A helical leucine of acyl carrier protein lies at the heart of the site engaged by this antibody Fv, with heavy-chain side chains gathered around it. The structures and binding outcomes described here all come from computation, and none has been measured.

Target sequence: MTNLEKYNRAFTTILGVAEEDLPGLKYRGIQKWDSIAHMDLMNEMEELFLVHLSTLDVLNFSSYEKGMDILEAYGCPIREKA

Starting design: VH: QVQLQESGPGLVKPSETLSLTCTVSGFSLSNDLFHWVRQAPGKGLEWLGVINSLELPFYNTPFTSRLTISVDTSKNQFSLKLSSVTAADTAVYYCARTRLPFESHWGQGTLVTVSS VL: EIVLTQSPDFQSVTPKEKVTITCRASQSVNKNLHWYQQKPDQSPKLLIKHGTTLDSGIPSRFSGSGSGTDFTLTINSLEAEDAATYYCQQVFGRQVTFGQGTKLEIK

Residues are numbered sequentially along each chain, not by an antibody scheme. The central leucine is target Leu59, which meets heavy-chain CDR-H1 and CDR-H2. Nearby, CDR-H3 reaches target Leu56 and Asn60, while light-chain CDR-L3 lies along target His52, Thr55 and Leu56. Each design adds one edit to the working design, meaning the best so far, and is compared with it.

With heavy-chain N52D, predicted affinity decreases sharply. The original asparagine hydrogen-bonds to the backbone of target Leu59, whereas the aspartate design yields no reliable binding geometry. Aspartate is similar in shape but charged and unable to donate a hydrogen bond, which suggests that the amide is needed here.

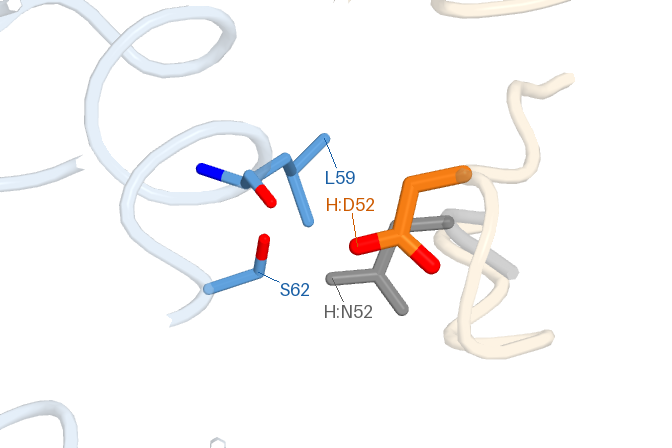
Heavy-chain N52D, with the old side chain in gray, the new one in orange, and target Leu59 and Ser62 in blue. Throughout, dashed lines are the polar contacts of just the one model drawn; the description keeps to bonds found in a majority of the models.

The heavy-chain T98I design is expected to be a weaker binder. This CDR-H3 threonine only grazes target Leu56, and the isoleucine design cannot be placed on the target with confidence. So slight a contact does not explain the loss.

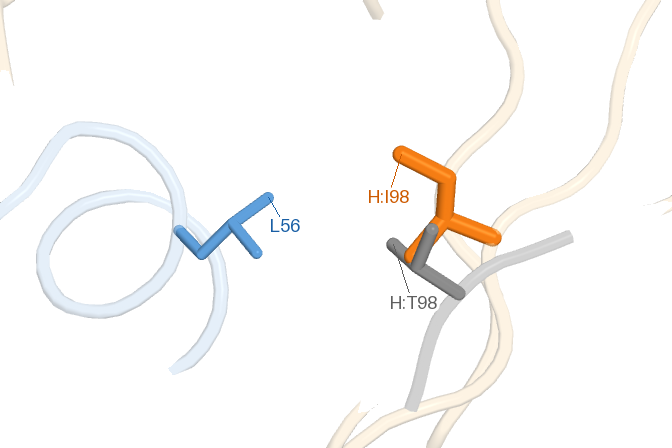
Heavy-chain T98I beside target Leu56.

The heavy-chain N31D design outperforms the start in silico and becomes the working design. In CDR-H1, the asparagine's hydrogen bond to target Lys66 gives way to a salt bridge. The gain probably comes from pairing the lysine's positive charge with a carboxylate of nearly the same reach as the old amide.

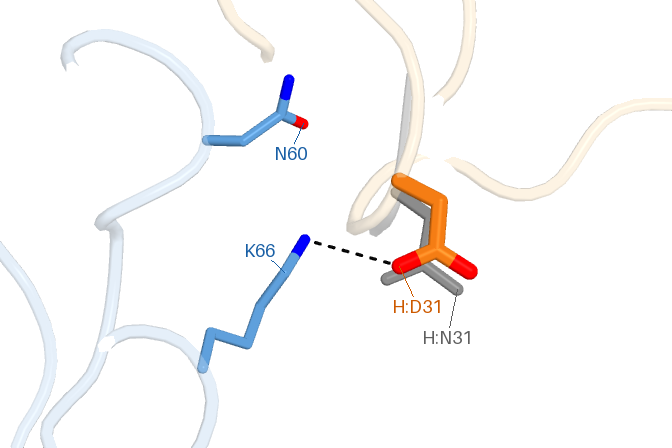
Heavy-chain N31D with target Asn60 and Lys66.

Heavy-chain L54I is expected to make a much weaker binder. The CDR-H2 leucine rests against target Tyr27, and no dependable complex emerges with isoleucine. Both are hydrophobic and equal in size, so the likely cause is shape, since isoleucine branches closer to the backbone.

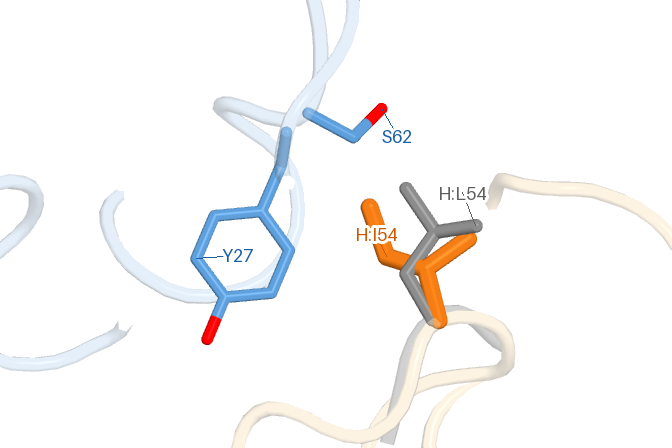
Heavy-chain L54I with target Tyr27 and Ser62.

With heavy-chain S30F, the design underperforms in silico. The serine's backbone hydrogen bond to target Lys66 is replaced by phenylalanine packing against target Lys26, and heavy-chain Phe102 loses contact with target Leu56. The new contact apparently does not repay these losses.

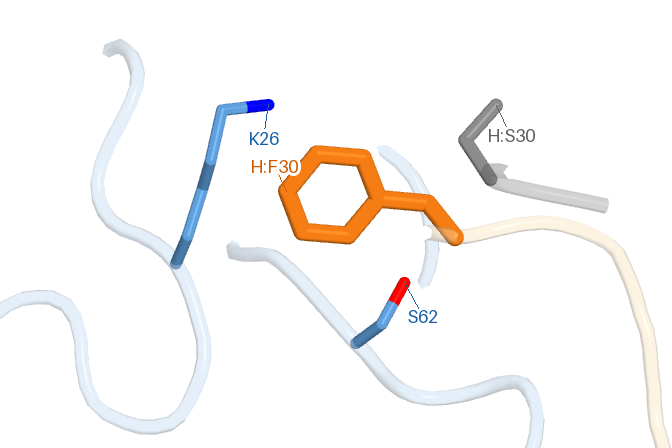
Heavy-chain S30F with target Lys26 and Ser62.

Predicted affinity after heavy-chain H35K decreases greatly. The histidine makes only marginal contact with target Leu56, and the lysine design has no trustworthy bound arrangement. A positive charge may be poorly tolerated near this hydrophobic residue, although the contacts alone do not establish that.

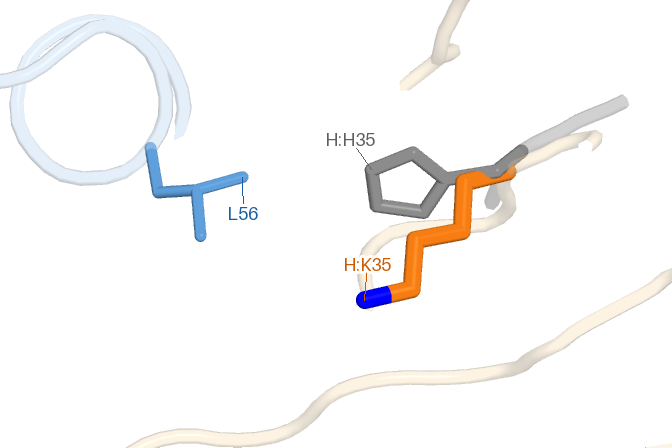
Heavy-chain H35K near target Leu56.

With light-chain V96I, predicted affinity increases, and the edit is carried forward. Valine has no consistent contact with the target, but isoleucine, one carbon larger, reaches target Thr55. This added packing seems to outweigh the loss of contact between heavy-chain Phe58 and target Leu59.

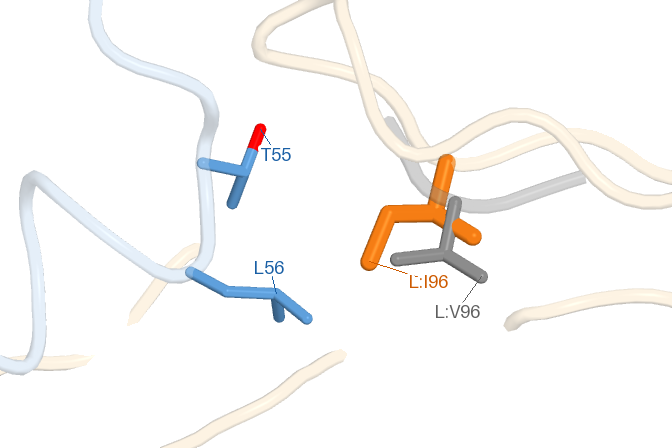
Light-chain V96I with target Thr55 and Leu56.

The light-chain V91I design underperforms the working design in silico. Valine lies against target Leu56 and shares a backbone-to-backbone hydrogen bond with target Thr55, while isoleucine retains only the packing. The extra bulk may push the two backbones apart, so the same substitution can have opposite effects within one loop.

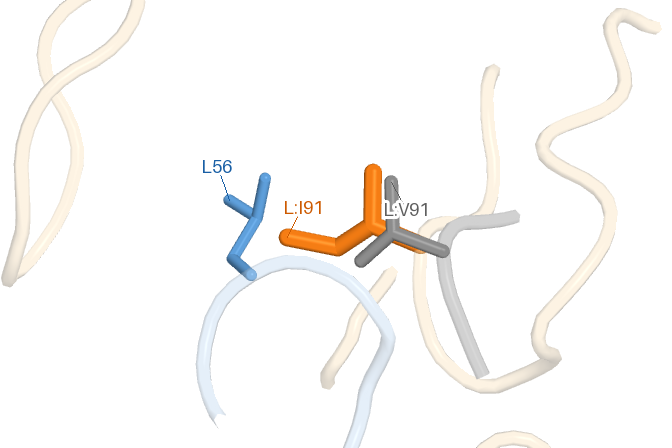
Light-chain V91I beside target Leu56.

Heavy-chain L33F leaves predicted affinity about the same and is not kept. Either side chain contacts target Leu56, Leu59 and Asn60. Heavy-chain Phe58 regains target Leu59, but heavy-chain Ser30 loses its bond to target Lys66 and light-chain Val91 its packing against target Leu56. These shifts plausibly cancel.

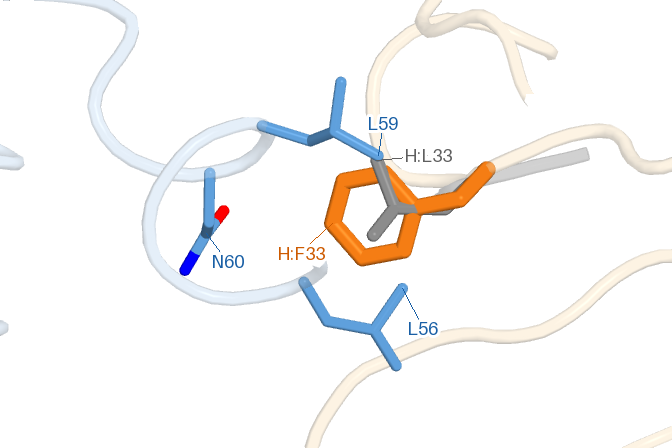
Heavy-chain L33F with target Leu56, Leu59 and Asn60.

The light-chain F92T design is expected to be a weaker binder. Phenylalanine leans against target His52 and also hydrogen-bonds to it through the backbone, whereas threonine merely brushes target His52 and Thr55. Light-chain Gly93 and Gln95 gain backbone hydrogen bonds with target Thr55, but these appear not to replace the hold on His52.

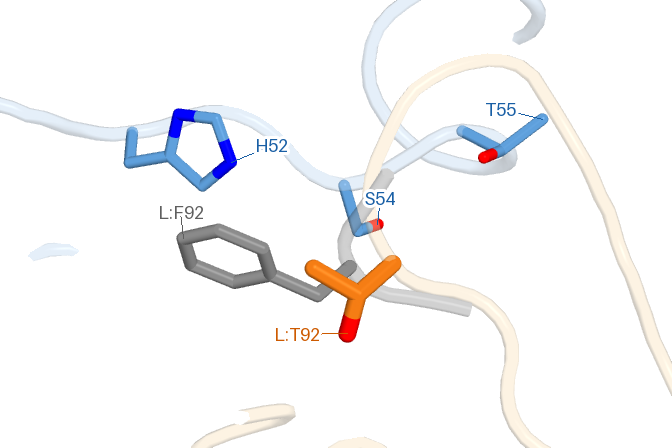
Light-chain F92T with target His52, Ser54 and Thr55.

With heavy-chain D31G, predicted affinity decreases. Glycine gives up the salt bridge to target Lys66, keeping only faint contact with it and target Asn60, and the backbone bond from heavy-chain Ser30 to that lysine also disappears. A new salt bridge between heavy-chain Glu55 and target Arg28 does not make up the difference, which supports the value of an acid near Lys66.

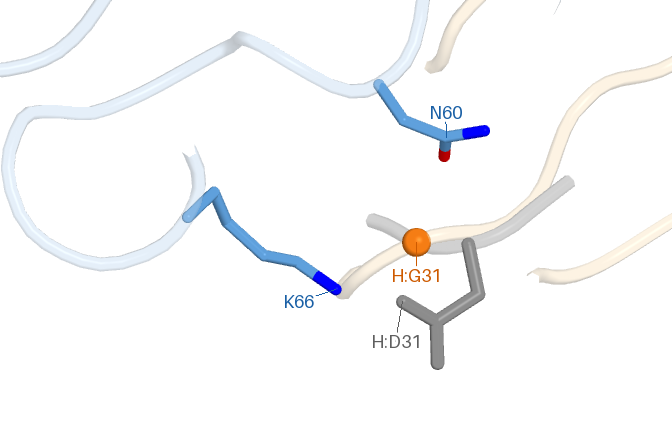
Heavy-chain D31G with target Asn60 and Lys66.

The heavy-chain E55G design performs on a par with the working design in silico, and the glutamate stays. It only skims target Arg28 in the working design, and glycine makes no lasting contact, so this side chain seems to contribute little.

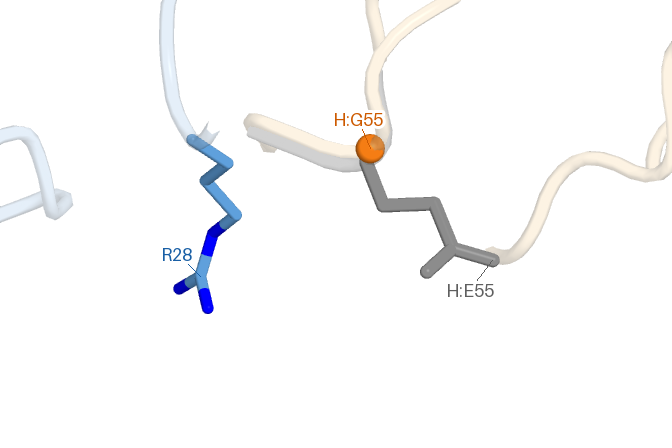
Heavy-chain E55G near target Arg28.

Light-chain R94G gives a design that underperforms in silico. The arginine lightly touches target Met39, Asn43, Glu46, Thr55 and Val58, while glycine offers just a backbone hydrogen bond to Thr55. The light contacts may add up, and the positive charge may complement target Glu46.

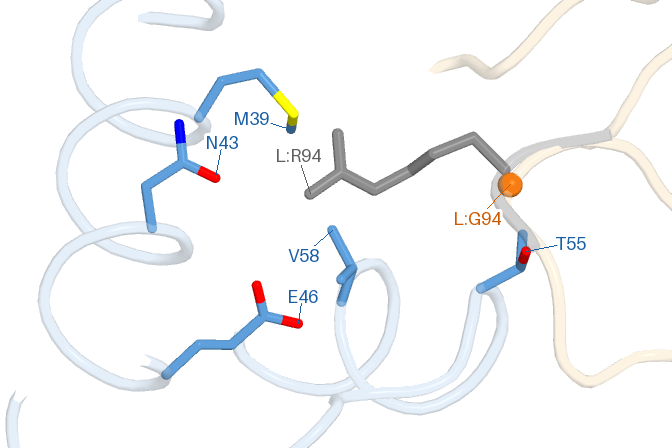
Light-chain R94G with target Met39, Asn43, Glu46, Thr55 and Val58.

The heavy-chain N52M design is expected to be a far weaker binder. Methionine cannot reproduce the asparagine's hydrogen bond to the backbone of target Leu59, and no convincing complex is predicted. An acidic and a hydrophobic replacement both fare badly here, pointing to a need for the neutral amide.

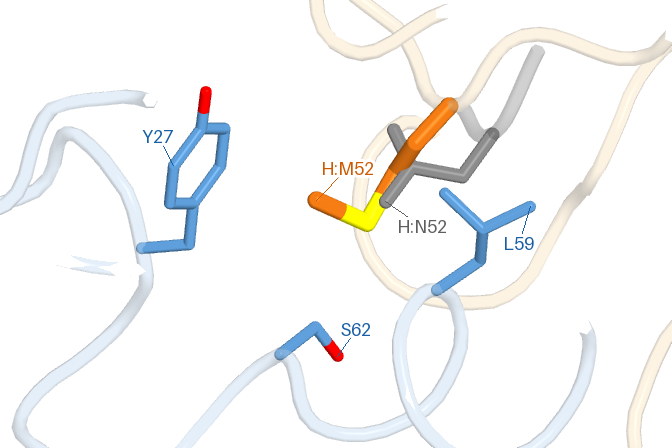
Heavy-chain N52M with target Tyr27, Leu59 and Ser62.

After light-chain F92G, predicted affinity decreases. The packing and hydrogen bond to target His52 vanish, leaving a glancing contact with target Ser54, although light-chain Gly93 gains a backbone-to-backbone bond with target Thr55. As with threonine, removal of the aromatic ring is the likely cost.

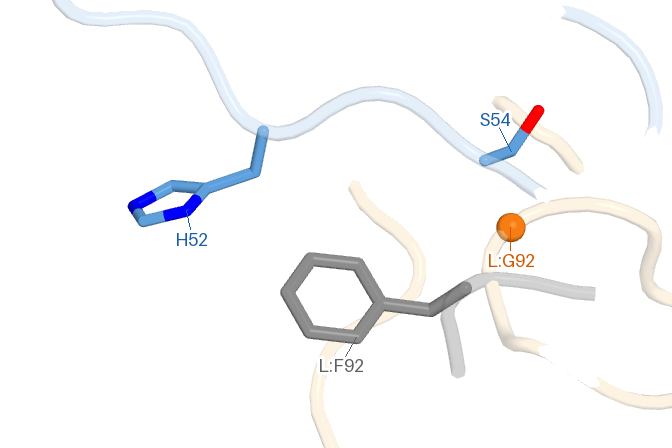
Light-chain F92G with target His52 and Ser54.

The light-chain G93M design outperforms the working design in silico by a wide margin and replaces it. Glycine's backbone hydrogen bond to target Thr55 is lost, and methionine itself hardly meets that residue. Elsewhere, heavy-chain Phe58 regains target Leu59 and light-chain Asn32 settles against target Ser54. Light-chain Phe92 adds packing with target Leu53 while losing its backbone bond to target His52. The benefit therefore looks indirect, perhaps because replacing a flexible glycine reshapes CDR-L3.

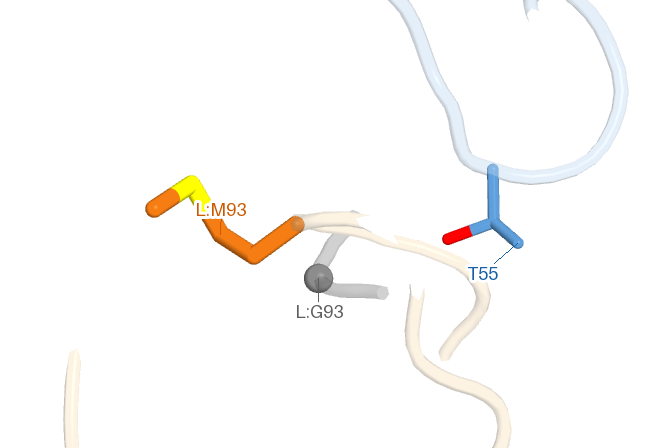
Light-chain G93M beside target Thr55.

The best design overall combines heavy-chain N31D with light-chain V96I and G93M, and it is expected to be a much stronger binder than the start.

Final design: VH: QVQLQESGPGLVKPSETLSLTCTVSGFSLSDDLFHWVRQAPGKGLEWLGVINSLELPFYNTPFTSRLTISVDTSKNQFSLKLSSVTAADTAVYYCARTRLPFESHWGQGTLVTVSS VL: EIVLTQSPDFQSVTPKEKVTITCRASQSVNKNLHWYQQKPDQSPKLLIKHGTTLDSGIPSRFSGSGSGTDFTLTINSLEAEDAATYYCQQVFMRQITFGQGTKLEIK

In its confidently predicted interface, light-chain Val91, Phe92, Arg94 and Gln95 hydrogen-bond through their backbones to target Thr55. Light-chain Arg94 also forms a hydrogen bond with target Asn43 and a salt bridge with target Glu46. The salt bridge from heavy-chain Asp31 to target Lys66 is not among the final contacts, so its persistence is uncertain.

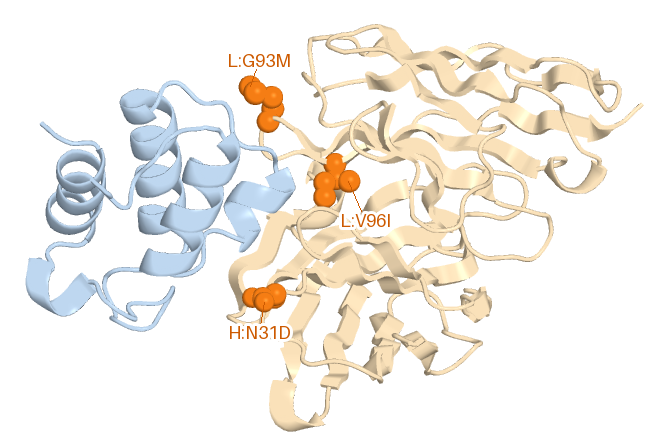
The whole final complex, with the target in pale blue, the binder in pale orange, and the side chains that differ from the start as orange spheres.

The predictions favor a binder that covers target Leu56, Leu59 and Tyr27 with well-fitted hydrophobic side chains. On the heavy chain, these are Leu33 (or phenylalanine), Val50, Leu54, Leu56, Phe58 and Phe102, supported by the amide of Asn52 at the target backbone and an aspartate at position 31 near target Lys66. On the light chain, the preferences are a compact Val91, an aromatic Phe92, methionine over glycine at position 93, a long, basic Arg94, and Ile96 against target Thr55.

They weigh most heavily against replacing heavy-chain Asn52, changing the branching of heavy-chain Leu54, or placing lysine at heavy-chain position 35. They also disfavor added bulk at heavy-chain positions 30 and 98 or light-chain position 91, and trimming the side chains of heavy-chain Asp31 or light-chain Phe92 and Arg94.